# Editing a minibinder against a Rhododendron S-protein homolog

The target, an S-protein homolog from Rhododendron: MSYHTNHVLLLALTLMAMHQSPVAKSVTLAIGSVFIFNQVPGPLNIHCQSDHKDFGPRTLPPFDVLEWNVSIVIGKTEVYSCDMSSGNLHGRFDLFDSRTDWNTERCGIKNFDCSWKVAEDGVFLFSAKKGDYVVQYPWSK

The starting binder, 84 residues long: MDPLEEAARFFRRSDRRLAALAAIIYSGKKLSPEEAESLVALYSEFESRGEELARRLGGDPRFREAFARRSEQYRELLELARRL

The two are predicted to dock like this:
Amino acid sequence: MSYHTNHVLLLALTLMAMHQSPVAKSVTLAIGSVFIFNQVPGPLNIHCQSDHKDFGPRTLPPFDVLEWNVSIVIGKTEVYSCDMSSGNLHGRFDLFDSRTDWNTERCGIKNFDCSWKVAEDGVFLFSAKKGDYVVQYPWSK
Amino acid sequence: MDPLEEAARFFRRSDRRLAALAAIIYSGKKLSPEEAESLVALYSEFESRGEELARRLGGDPRFREAFARRSEQYRELLELARRL
Repeated sequence: MSYHTNHVLLLALTLMAMHQSPVAKSVTLAIGSVFIFNQVPGPLNIHCQSDHKDFGPRTLPPFDVLEWNVSIVIGKTEVYSCDMSSGNLHGRFDLFDSRTDWNTERCGIKNFDCSWKVAEDGVFLFSAKKGDYVVQYPWSK
Repeated sequence: MDPLEEAARFFRRSDRRLAALAAIIYSGKKLSPEEAESLVALYSEFESRGEELARRLGGDPRFREAFARRSEQYRELLELARRL
């Protein structure tokens, strides 16, 4: 169970924004991931973005996954929000917040892996403490 | 991206997908036609991307074994889903 720790340490030594910024100095403390699994029985339209990254609109068939890496950087806040729709279901949800999610039950204590399940009855996050998915957001009305 | 790093991400994504699919299918849920079609498409995509990575890794036997094991898991789930 330690191979993720080795990759995180290697990546944490990377200075990411230094080439083009005359002032910014950044140290990556950790690397994690966000996984979004479509369990809606039909297609899920999803558009995830932060202030720094926009994955563009996607359509996930049933059982497909959208996944990306996230970085914890000293002095930087990053929030990924996702617009979602499938049939009459819709909503906009924060699925990663660098201020809280890397060191709380929301995304696991030992890993920075946020594993989301999107279903007809809500948007769920895997809880390592409970060993199961726990609803975090209802669909919007 | 480095082929070895790409392979690790490929297997991580596949393993999360397989675990979630197994939970659904072993529960005995009969899949809708769209769900069944998507499952077949996901297996086809897994095979295609894994074959591409196998070529880029020069037929590395550790990759080939890991890829074959996951291919077998997909096929087992497809067979179970078809019987429901």

Every structure and binding effect described here was computed rather than measured.

The target site combined strands bearing F35, F37, F63, D64 and V65 with loops bearing Q39, P41 and P62. From the binder's first helix, R13 and R17 formed salt bridges with target D64, R16 paired with target D113, and A20, L21 and I24 met aromatic rings. The second helix lay against target P62 and F63.

Each candidate was compared with the working design, the best so far. Edits always name binder residues.

## 1. E35K and L42I

Together, E35K and L42I were expected to hurt binding. Binder E35 had rested against target P41, P62 and F63, and binder L42 against F63 and D64. With one charge reversed and one side chain rebranched, the candidate could not be placed reliably.

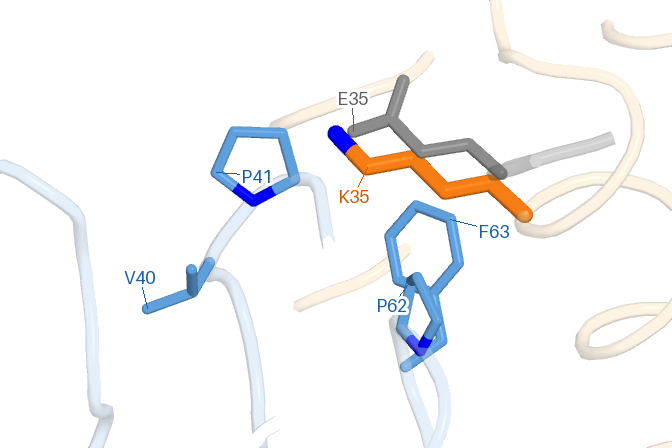
E35K near target P41, P62 and F63, with the old side chain gray, the new one orange and target residues blue. Dashes in these pictures mark polar contacts in a single prediction; the discussion ignores those that don't recur across predictions.

## 2. A20W

The prediction for A20W was that it would hurt. The small alanine had touched target F37. Tryptophan offered far more surface, but this candidate had no dependable pose to show what the ring did.

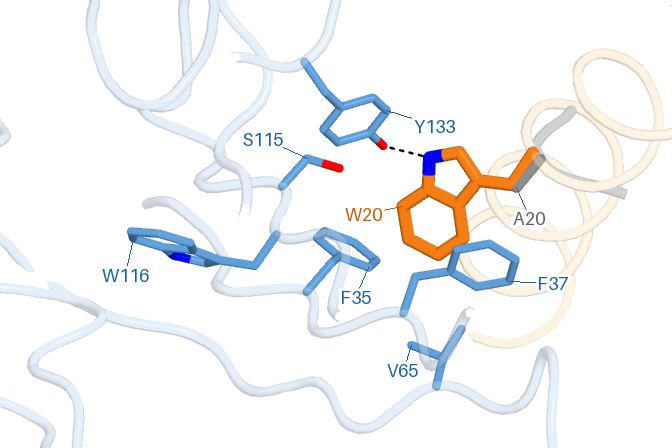
A20W near target F35, F37 and Y133.

## 3. L21F, L31Q and E35R

Combining L21F, L31Q and E35R was expected to hurt. All three original residues had touched target F63. Changing size, polarity and charge around one ring may have disturbed its packing, although the binding mode was uncertain.

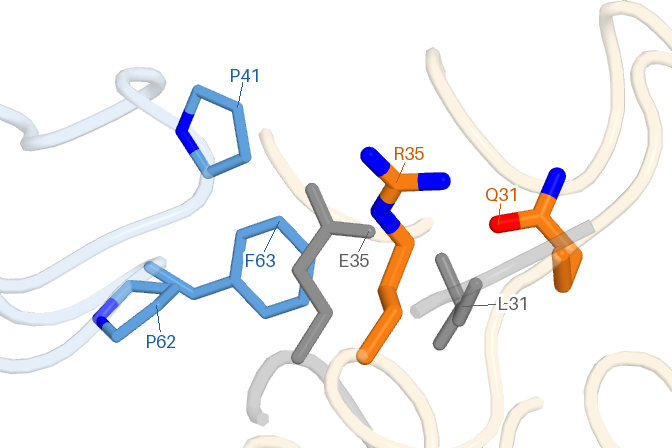
E35R and L31Q, overlaid on the earlier pose, near target P41, P62 and F63.

## 4. R12I and A20N

R12I with A20N was predicted to hurt. Binder R12 had no steady partner, while A20N put a polar amide where a methyl group had met target F37. No reliable complex emerged to separate their effects.

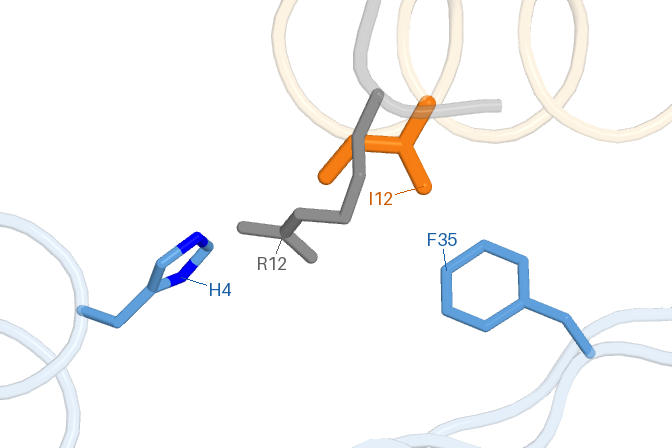
R12I, overlaid on the earlier pose, near target H4 and F35.

## 5. A23G, I24L and E35Y

A23G, I24L and E35Y were jointly expected to hurt, and the pose was uncertain. Binder I24 had packed against target F37, Q39 and F63, and binder E35 against the nearby prolines. Position 23 had no lasting contact, but glycine can destabilize a helix.

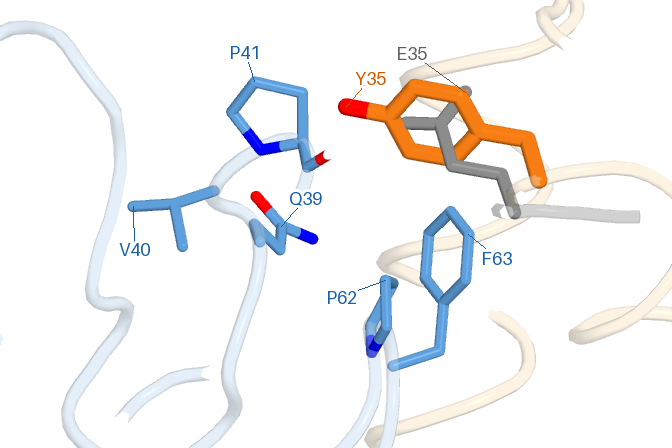
E35Y near target P41, P62 and F63.

## 6. R16F and Y26R

R16F with Y26R was expected to help greatly, and this candidate became the working design. Binder R16 had touched target F35 and paired with D113. Phenylalanine gave up that salt bridge but packed against target F35, F37, V65 and S115, plausibly suiting this largely nonpolar patch. Position 26 made no steady contact either way, though its contribution was not isolated.

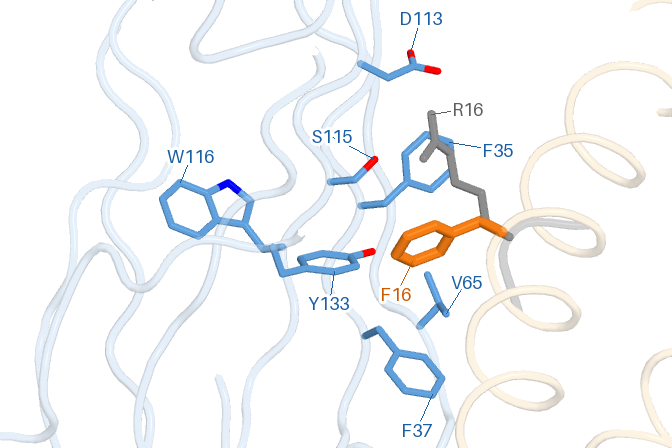
R16F near target F35, F37, V65, D113 and S115.

## 7. R13D and R17D

The pair R13D and R17D was predicted to hurt badly. Both arginines had formed salt bridges with target D64, and binder R13 also hydrogen-bonded to the target's V65 backbone. The aspartates probably replaced attraction with repulsion, and no convincing pose remained.

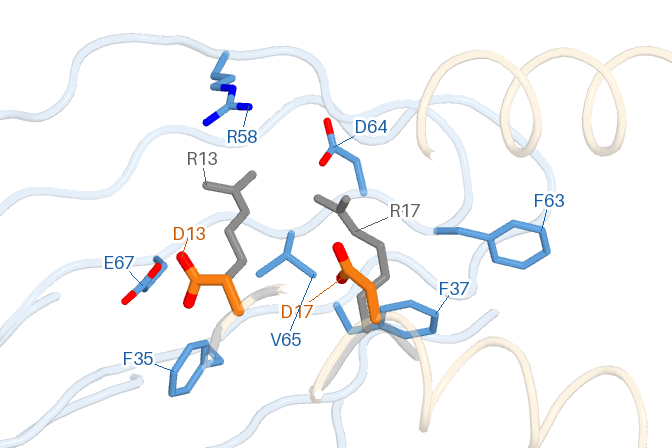
R13D and R17D, overlaid on the earlier pose, near target D64, V65 and E67.

## 8. F16W, A20Q and L42Y

F16W, A20Q and L42Y together were expected to hurt. Binder W16 kept target F35, F37 and V65 but lost S115, and Q20 still touched target F37. Binder Y42 lost leucine's packing against target F63 and D64. New hydrogen bonds to target N69 and the P41 backbone apparently did not compensate.

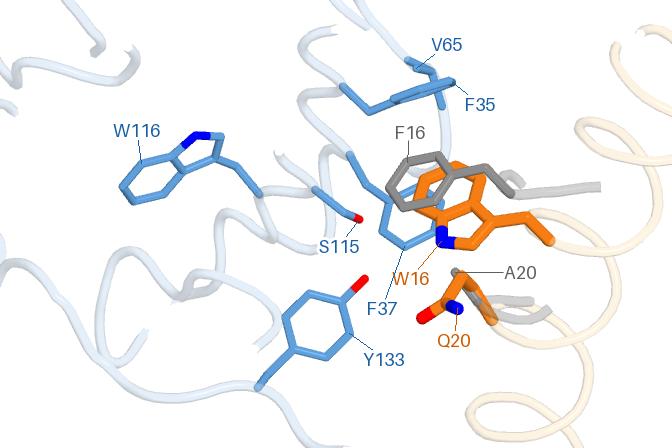
F16W and A20Q near target F35, F37, V65 and S115.

## 9. I24E

On its own, I24E was expected to hurt severely. Isoleucine had sat against target F37, Q39 and F63. The candidate lacked a trustworthy pose, plausibly because a carboxylate is costly to strip of water beside aromatic rings.

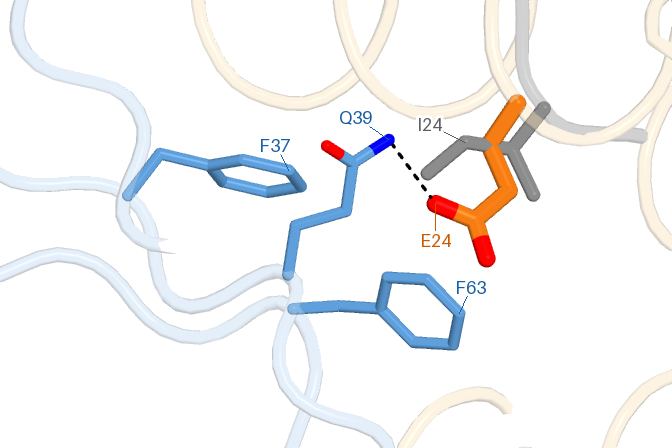
I24E near target F37, Q39 and F63.

## 10. A23S and I24V

A23S with I24V was predicted to help, and both were carried forward. The smaller valine kept target Q39 and F63 but no longer reached F37. Position 23 still had no steady partner. These contacts did not explain the gain.

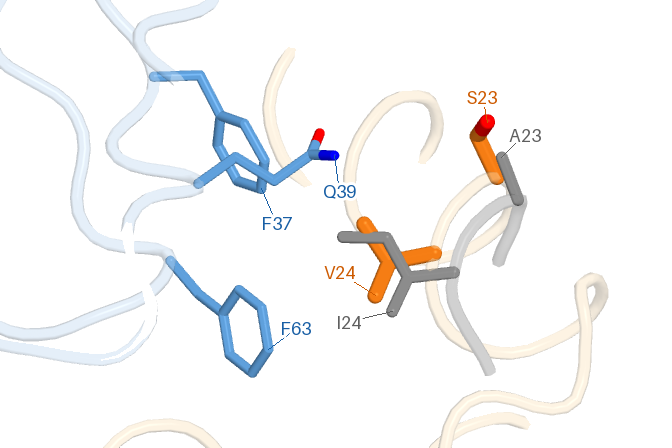
I24V and A23S near target F37, Q39 and F63.

## 11. L39M

L39M was expected to hurt considerably. Leucine and methionine both only grazed target F63. Elsewhere, binder F16 and R17 lost target V65 and binder R12 lost its hydrogen bond to target S33, while other hydrogen bonds formed. The flexible methionine may have shifted how the helices sat.

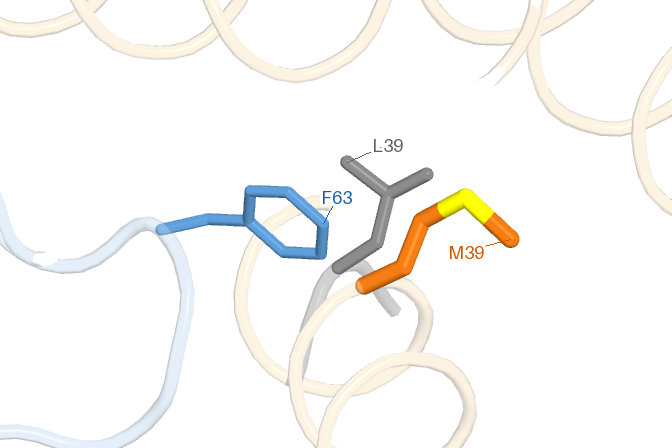
L39M near target F63.

## 12. R12L and F16R

For R12L with F16R, the prediction was that binding would be badly hurt. Binder R12 had by now bonded with target S33 and D113, and leucine held neither. Binder R16 took over both partners and kept target F35, but lost F37, V65 and S115. Polar bonds there seemed a poor substitute for the ring's packing.

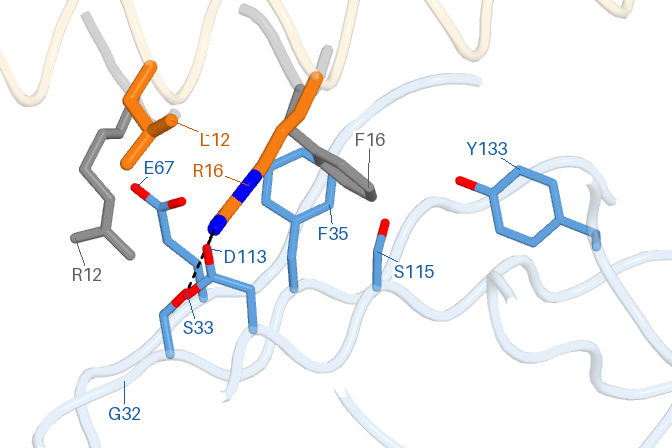
F16R and R12L near target S33, F35, D113 and S115.

## 13. R12H and F16I

R12H and F16I were expected to hurt greatly as a pair. Histidine traded arginine's bonds with target S33 and D113 for packing against F35. Isoleucine, though hydrophobic, reached only target F35, suggesting that shape mattered as well.

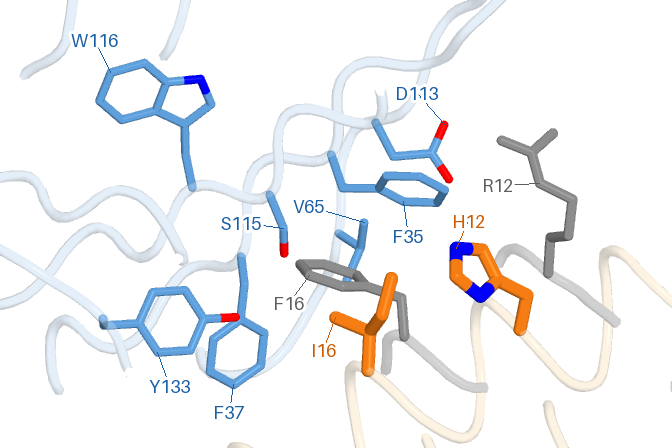
F16I and R12H near target F35, F37, V65 and D113.

## 14. A19S

The single edit A19S was expected to help and entered the working design. Neither residue steadily touched the target. However, binder R13 regained its bonds to target D64 and the V65 backbone, and binder L39 packed against target F63, so the effect was probably indirect.

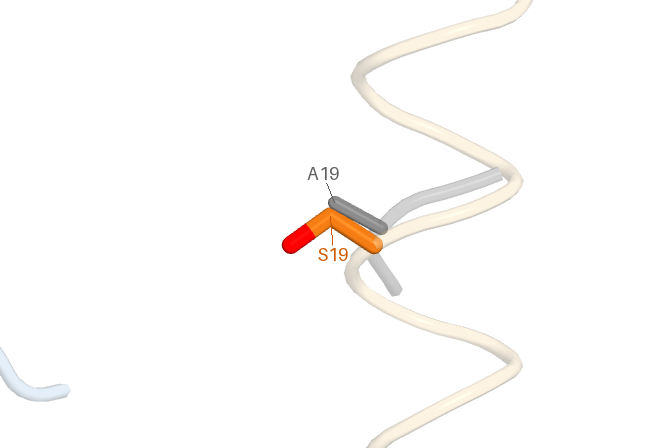
A19S, with no target residue close enough to be drawn.

## 15. R17M

R17M was predicted to hurt substantially. Methionine preserved packing against target V65 but could not form arginine's salt bridge with D64. Binder R13 also lost its pairing with target E67. Position 17 appeared to need arginine's charged, hydrogen-bonding tip.

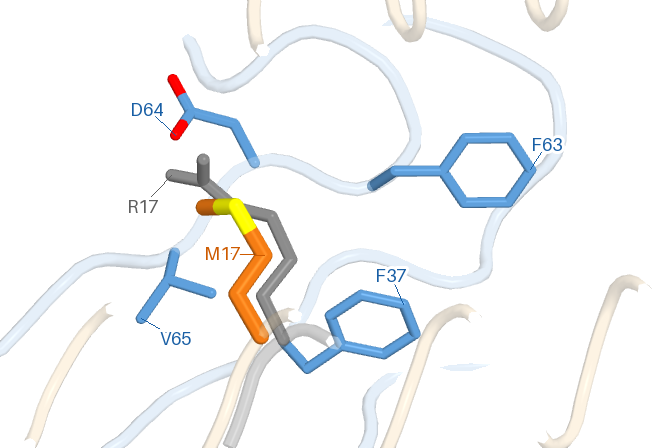
R17M near target F63, D64 and V65.

## 16. R13F, V24R and E35K

R13F, V24R and E35K were expected to hurt heavily in combination. They removed the arginine pairing with target D64 and E67, put charge beside target Q39 and F63, and reversed the charge near target P41 and P62. With the pose unresolved, none could be singled out.

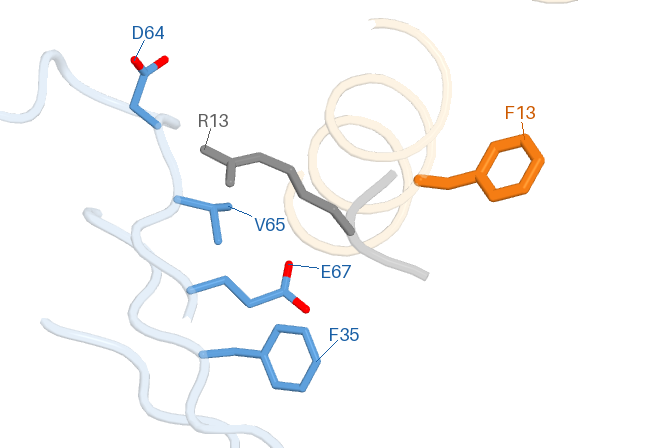
R13F near target F35, D64, V65 and E67.

## 17. L21M and E35F

L21M with E35F was also predicted to hurt greatly. Binder L21 had packed against target F37 and F63, and binder E35 against target P41, P62 and F63. Both replacements were hydrophobic, yet no reliable pose formed, and the old contacts did not reveal why.

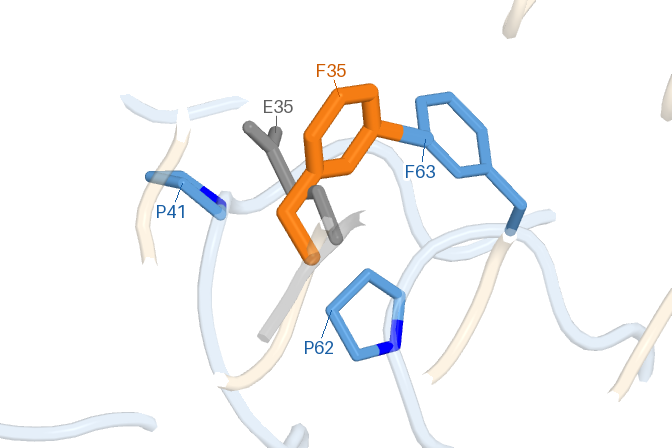
E35F near target P41, P62 and F63.

## 18. F11L, A20W and K29R

F11L, A20W and K29R together were expected to help, and all were kept. Where alanine had touched only target F37, tryptophan also reached Q39, F63, K117 and Y133. Positions 11 and 29 remained without steady contacts. Binder R9 gained target F35 and N69, while R13 lost target D64 and V65.

A20W alone had been predicted to hurt the starting design. Its value may therefore have depended on earlier edits, such as the smaller V24 one helical turn away, or on its two companions.

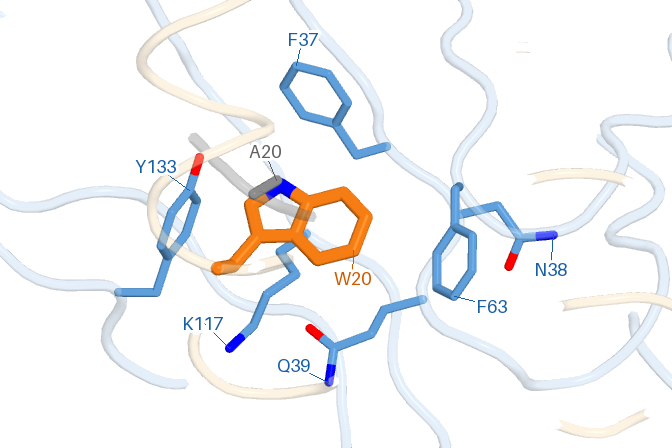
A20W near target F37, Q39, F63, K117 and Y133.

## 19. F16D and R17F

F16D with R17F was expected to hurt severely, leaving no credible pose. Binder F16 had covered target F35, F37, D113, S115 and F126, where aspartate would probably be poorly solvated and repelled by D113. Phenylalanine at 17 could not supply arginine's hydrogen bond to the target's F63 backbone.

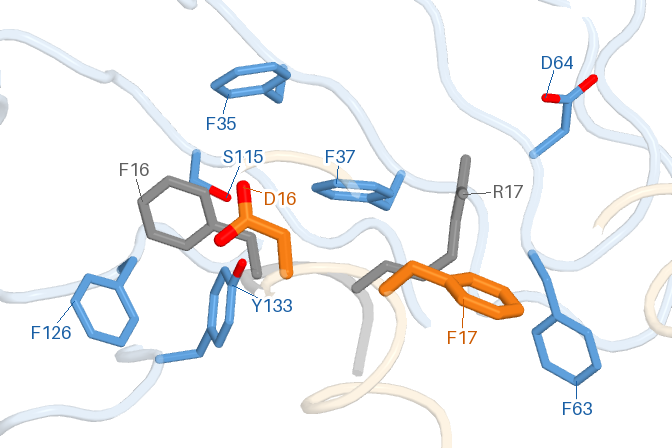
F16D and R17F, overlaid on the earlier pose, near target F35, F37, F63 and F126.

## The final design and what the target favors

Candidate 18 was the best overall, with a confidently modelled interface and far better predicted binding than the start. It carried F11L, R16F, A19S, A20W, A23S, I24V, Y26R and K29R.

Its sequence: MDPLEEAARFLRRSDFRLSWLASVIRSGRKLSPEEAESLVALYSEFESRGEELARRLGGDPRFREAFARRSEQYRELLELARRL

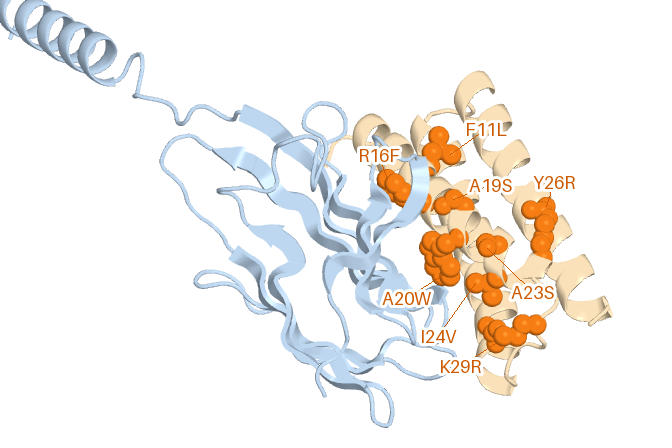
The final complex, with the target pale blue, the binder pale orange and side chains changed from the start as orange spheres.

The predictions favored aromatic packing on the target's strands: phenylalanine at binder position 16 over target F35 and F37, and, in the final context, tryptophan at 20 reaching toward Y133. Around target F63, they favored aliphatic side chains, with valine at binder position 24 and leucines at 21, 39 and 42.

At the edges, the preferred designs kept binder R12 near target D113, R13 near E67, and R17 near D64 and the F63 backbone. Binder E35 and S38 lay against target P62. Every candidate replacing E35 fared worse, though always with other edits present.

The predictions argued against charge at binder position 24, methionine at 17 or 39, and acidic residues facing target D64. Most of the favored edits came in groups, so they are best supported in those combinations.